# Fitting an antibody to CutA

One glutamate stands out on a helix of CutA, the divalent-cation tolerance protein of an Opitutae bacterium: the starting antibody Fv surrounds it with aromatic, aliphatic, polar and charged side chains. All structures and effects on binding described here come from computation rather than experiment.

Target: MKHRIGIGITTCPDENAALEIVESLLRSNLIACGQVEGPLKSIYRWDGRLNRETEWKVTLKFKLSNLDDLGVKMREIHPYDVPQWVAWDAEASEEYGKWVDDPTEKG

Starting design: VH: EVQLVQSGAEVKKPGESLKISCKGSGYTFSKHSIGWVRQMPGKGLEWMGIIFLKLDSARYSPSFQGQVTISADKSISTAYLQWSSLKASDTAMYYCARQNSRSGALDFWGQGTLVTVSS VL: DIQMTQSPSSLSASVGDRVTITCRASQSVDDMLNWYQQKPGKAPKLLIYAGSNLQSGVPSRFSGSGSGTDFTLTISSLQPEDFATYYCQQIGSSPTTFGQGTKVEVK

This is the structural model for those sequences.
Amino acid sequence: MKHRIGIGITTCPDENAALEIVESLLRSNLIACGQVEGPLKSIYRWDGRLNRETEWKVTLKFKLSNLDDLGVKMREIHPYDVPQWVAWDAEASEEYGKWVDDPTEKG
Amino acid sequence: EVQLVQSGAEVKKPGESLKISCKGSGYTFSKHSIGWVRQMPGKGLEWMGIIFLKLDSARYSPSFQGQVTISADKSISTAYLQWSSLKASDTAMYYCARQNSRSGALDFWGQGTLVTVSS
Amino acid sequence: DIQMTQSPSSLSASVGDRVTITCRASQSVDDMLNWYQQKPGKAPKLLIYAGSNLQSGVPSRFSGSGSGTDFTLTISSLQPEDFATYYCQQIGSSPTTFGQGTKVEVK
């Protein structure tokens, strides 16, 4: 039986916001871990214009059953009015997947 | 129209507690972060930390971690900076400032609260 | 922590002069640098965000340039109300830090 986990991504306007989002979601037990990387260049069309901005990317790993709750929470806490939130399921190694499902275990 | 109004100047003795306030108006208070900046007499600006009101949590500069508490009461659109035991070296001007949610810059500032700690 | 060094620490100038203030980061902050103006007894005021973007209501004689580690604030023709202290702030890495300030004085 393959072990499936959730992966989600968003982008933030600064590193402090990205770090605090990850830490808040950890405290809420909605994710097992988050990775923050940046600065990166975001290029996108918004309000009829081509935009180029510097952002921080957040990647989250979480128990797949938390997907809906995590999506709701992300919309509540994200600094943007219309944030990126994209998530999918993925196969994980057995040991890692078990940890993602219950990250409070001592490792 | 965006305004941040801070509480008045304080004269305190070492060891006393203090909580100063920053009231926001003219915008949706709970949707923005509020940063705190110290300016010691004749010195530059020092970032102390920020409260993320959408998250109900604060982050601190390492220099201020454990030295102050940043909090807020969203029901009255007010952020706070608090000391449990003041030191003479806490004598400074303290500013609150709103973080722009898109740029991350401190786009509106309070007028400052002068805190004087002396025996 | 990223150290921000401003140059010069002070300068004397006359109305009409072109004034240039520099800010150097100890590590790259991409374009994540802001400039503030502070007049005696007043709160700081945002002038420039993200390296080169002029804040609403700020006169066009102010401009910002640079990226990475070296940034410049330019006042094309100094006005009487521009005698003040100027601070840069990086927000490219946590914790955010200010430069030590540059005082622009009347000659």

That glutamate is E20. Target residues carry no prefix, while H: and L: mark the antibody's heavy and light chains, each numbered sequentially. Every mutant is built on and compared with the template, the best design so far.

## 1. H:G104A

This CDR-H3 mutant is predicted to bind far more tightly. Glycine only grazes D14, whereas alanine rests against both P13 and D14 in a target loop. The methyl group probably fills a small gap and may also steady the backbone. The mutant becomes the template.

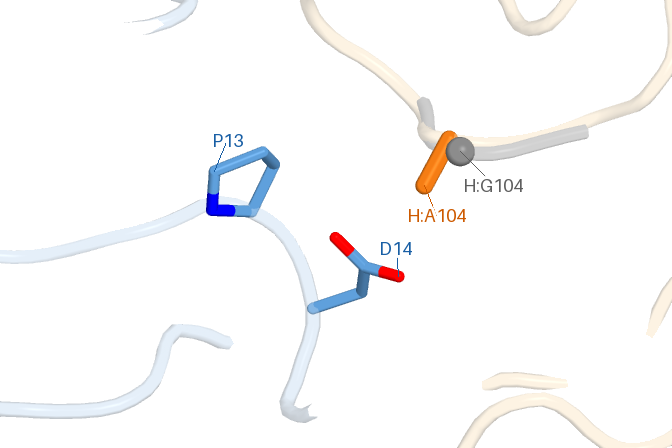
H:G104A beside P13 and D14, with the old side chain gray, the new one orange and target residues blue. Throughout, dashed lines are the polar contacts of just the one model drawn; the text goes by what most predictions agree on, which may be fewer bonds.

## 2. H:S101N

Asparagine at this CDR-H3 position is predicted to be tolerated, without benefit. Serine skims P13, P79 and Y80; asparagine settles against P79, apparently too small a gain to matter. The template stands.

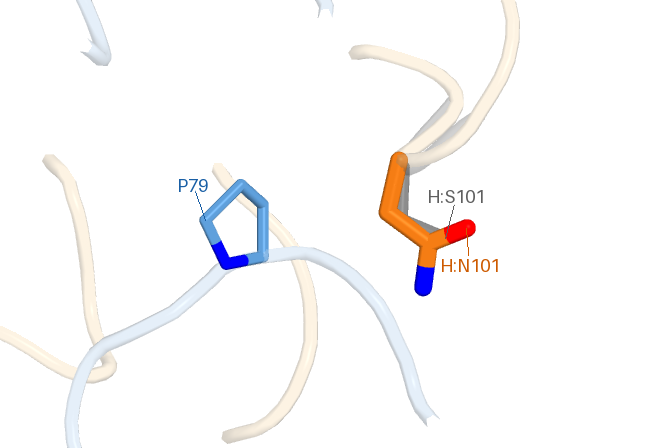
H:S101N beside P79.

## 3. H:T28N

Predicted binding is essentially unchanged. Neither side chain makes lasting contact with CutA from this CDR-H1 position, and threonine stays.

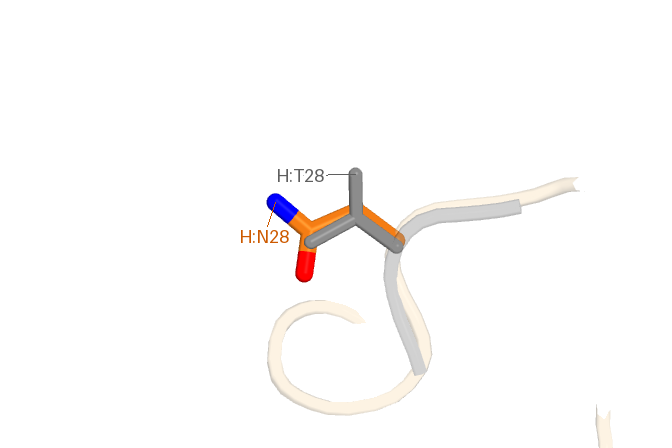
H:T28N, with no target residue near enough to draw.

## 4. H:L55N

This CDR-H2 edit is expected to reduce affinity. Leucine lies against E20 and I77. Asparagine keeps I77 and hydrogen-bonds to E20 and S24, but H:R59 loses its salt bridge and packing with E20. New hydrogen bonds, including others nearby, seem not to repay the loss of that bridge and of nonpolar surface. Leucine stays.

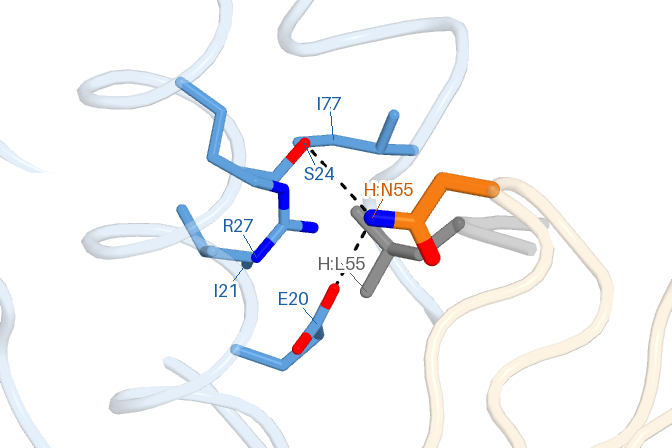
H:L55N among E20, I21, S24, R27 and I77.

## 5. H:L55F/H:R59D/L:S93H/L:S94R

By the model, this CDR-H2 and CDR-L3 mutant is far less likely to bind, and it is dropped. No reliable pose emerges, so its contacts are unknown. In the template, H:R59 pairs with E20 and E23, and L:S94 hydrogen-bonds to E15 and N16. Aspartate facing those glutamates could be repelled, but no single edit can be blamed.

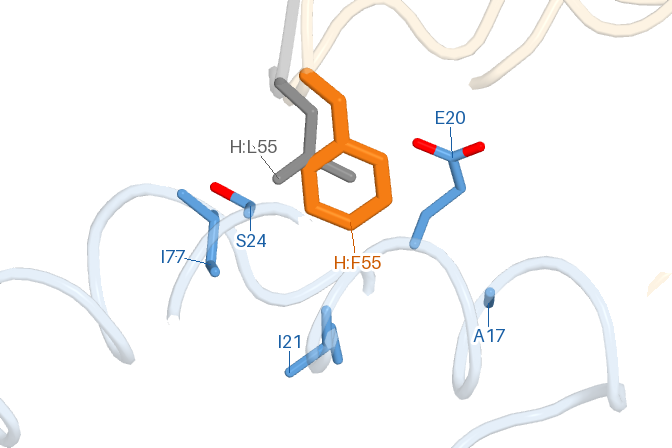
H:L55F with A17, E20, I21, S24 and I77.

## 6. H:L55I

Isoleucine is predicted to bind about as well as leucine. It retains E20 and I77 and adds I21, while H:K54 comes against H78. The two nonpolar isomers seem interchangeable here, and the template is unchanged.

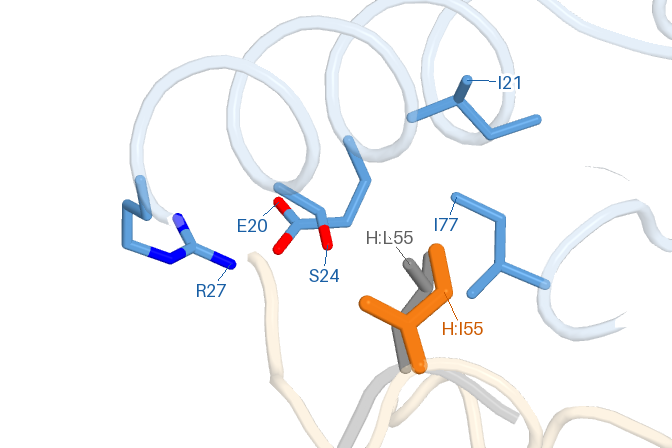
H:L55I among E20, I21, S24, R27 and I77.

## 7. H:S101T

This edit is expected to leave affinity much as it is. Threonine, like serine, only brushes P13, P79 and Y80, so its extra methyl group finds little to do. It is not kept.

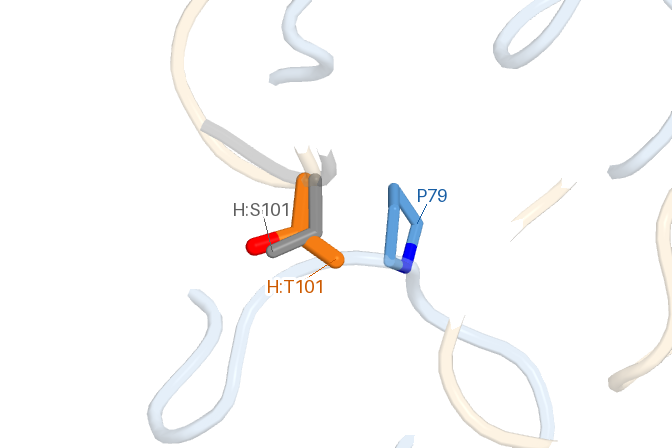
H:S101T beside P79.

## 8. H:R102W

Tryptophan in this CDR-H3 position is predicted to be damaging. Arginine forms a salt bridge with E53, hydrogen-bonds to Y44 and leans on Y80. Tryptophan touches E53 and Y80 but loses both polar interactions, suggesting that bulk cannot replace them. Arginine stays.

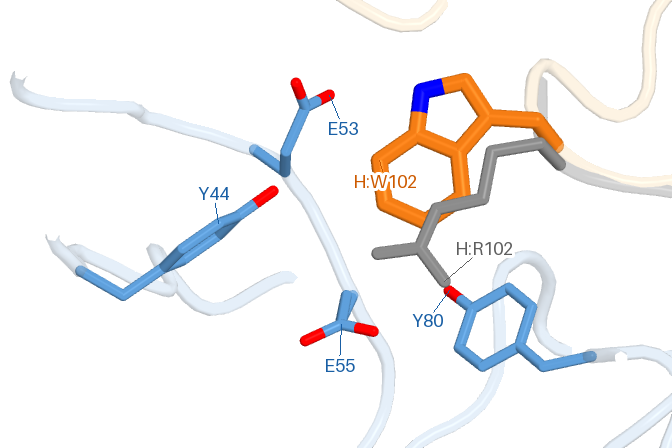
H:R102W with Y44, E53, E55 and Y80.

## 9. L:G92F

This CDR-L3 mutant is predicted to bind far more weakly and is discarded. Glycine scarcely reaches P39 and W56, while phenylalanine presses against both, so the contacts alone do not explain the loss. The ring may crowd the site, or the loop may need glycine's backbone freedom.

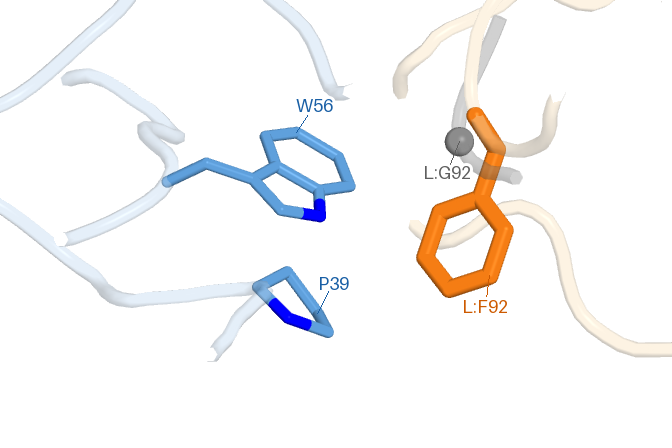
L:G92F beside P39 and W56.

## 10. H:H32Y/H:L55I/H:S101N/L:T96P

Together, these edits are expected to enhance affinity. H:I55 adds I21, and H:N101 rests on P79 and hydrogen-bonds to its backbone. In CDR-L3, L:P96 grazes N16, where threonine has no steady contact. H:R59 gains a hydrogen bond to N16, while H:Y32 in CDR-H1, like histidine, stays off the target.

H:L55I and H:S101N are each neutral alone, so the gain may come from the other edits or from the combination. All four enter the template.

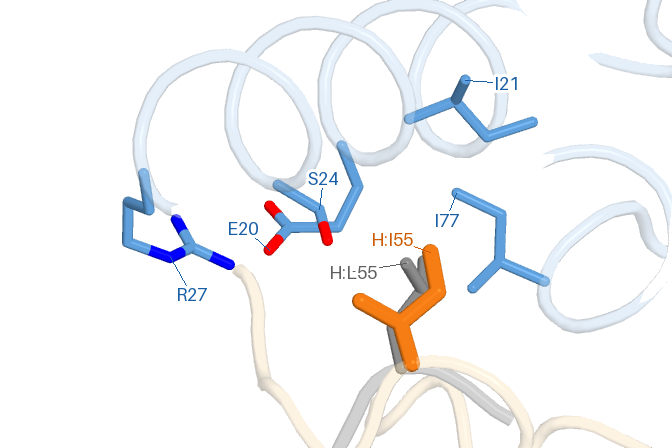
H:L55I among E20, I21, S24, R27 and I77.

## 11. H:R59H/L:G92R/L:S93W/L:S94E

Binding is far less likely for this mutant, by the model, which cannot place it with confidence. It removes the arginine that pairs with E20 and E23, adds bulk to CDR-L3, and puts an acid where serine meets E15. Any of these could contribute. The template stands.

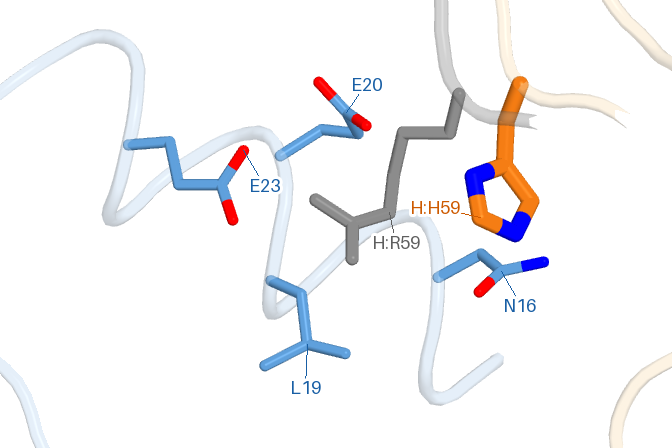
H:R59H with N16, L19, E20 and E23.

## 12. H:A58P/H:R102I/L:G92A/L:S94I

This combination is predicted to be severely damaging, and its pose is uncertain. Isoleucines cannot reproduce the side-chain bonds of H:R102 to E53 and Y44, or of L:S94 to N16. H:A58 and L:G92 hardly touch CutA, but replacing them might reshape their loops. The causes cannot be separated, and no edit is kept.

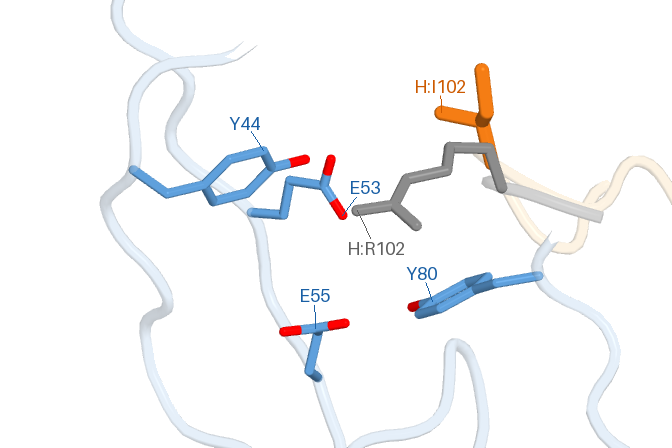
H:R102I, laid onto the template's pose, with Y44, E53, E55 and Y80.

## 13. H:S57H

With histidine at this CDR-H2 position, the antibody is predicted to bind much worse. Histidine preserves serine's hydrogen bond to E20 and adds packing against E20 and R27. However, H:I55 loses I21 and H:R59 loses its hold on N16, which suggests that the ring displaces its neighbours. Serine stays.

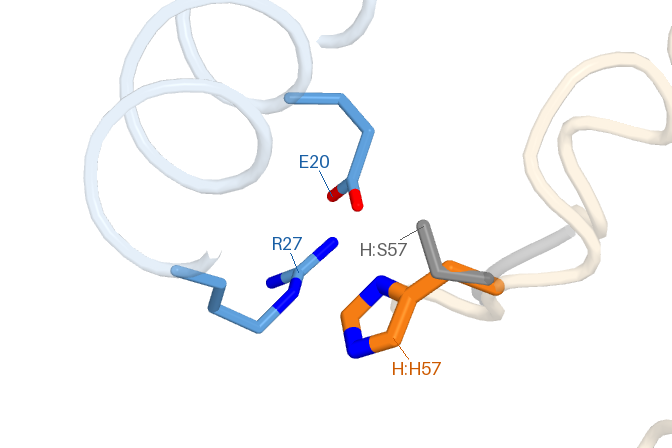
H:S57H beside E20 and R27.

## 14. H:I55M

Methionine is predicted to be advantageous. It keeps isoleucine's contacts with E20, I21 and I77 and also reaches S24. Its longer, flexible, nonpolar chain probably follows the helical surface more closely. This mutant becomes the template.

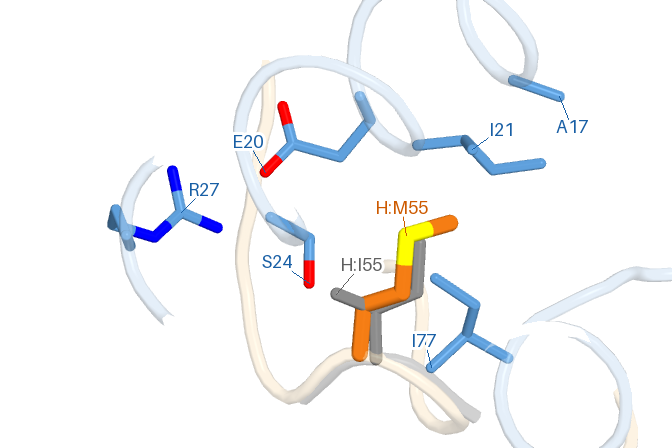
H:I55M among A17, E20, I21, S24, R27 and I77.

## 15. H:A104K

The lysine mutant is predicted to bind more weakly. It keeps P13, gives up D14, and reaches out to form a salt bridge with E53 and a hydrogen bond to the T54 backbone. Meanwhile, among other shifts, H:R102 loses its own bridge to E53, H:M55 loses S24 and H:S57 loses R27. Lysine appears to compete for an acid that already has a partner. Alanine stays.

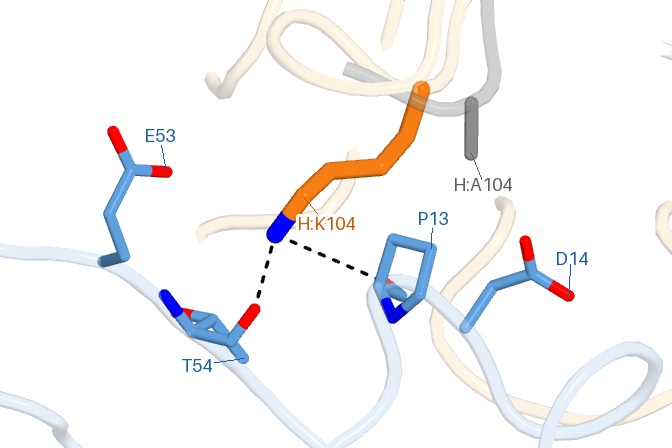
H:A104K with P13, D14, E53 and T54.

## The resulting design

The best design is mutant 14, which carries H:H32Y/H:L55M/H:S101N/H:G104A/L:T96P relative to the start and is predicted to bind far more tightly than that starting antibody.

Final design: VH: EVQLVQSGAEVKKPGESLKISCKGSGYTFSKYSIGWVRQMPGKGLEWMGIIFLKMDSARYSPSFQGQVTISADKSISTAYLQWSSLKASDTAMYYCARQNNRSAALDFWGQGTLVTVSS VL: DIQMTQSPSSLSASVGDRVTITCRASQSVDDMLNWYQQKPGKAPKLLIYAGSNLQSGVPSRFSGSGSGTDFTLTISSLQPEDFATYYCQQIGSSPPTFGQGTKVEVK

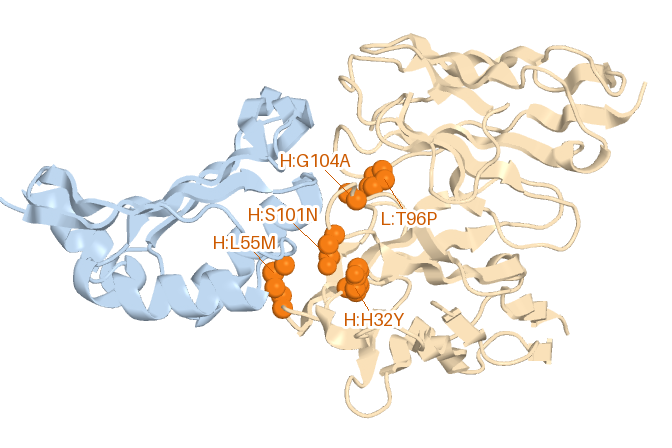
The whole complex, with CutA pale blue, the antibody pale orange and side chains that differ from the start as orange spheres.

## What CutA wants from a binder

Around E20, the predictions favor a CDR-H2 with a nonpolar residue at H:55, preferably methionine, a small hydrogen-bonding serine at H:57, and arginine at H:59 to pair with E20 and E23. In CDR-H3 they favor a compact alanine at H:104 against P13 and D14, and arginine at H:102 for E53, Y44 and Y80. H:101 accepts serine, threonine or asparagine.

On the light chain, they favor glycine at L:92 and serine at L:94, although L:S94, like H:R59, is changed only alongside other residues. H:F52, H:K54, L:D30, L:D31 and L:M32 complete the modelled interface but remain untested.

The predictions argue against rings at H:57 and L:92, asparagine at H:55, tryptophan at H:102 and a second positive charge competing for E53. They favor modest additions of packing that leave the existing polar partnerships intact.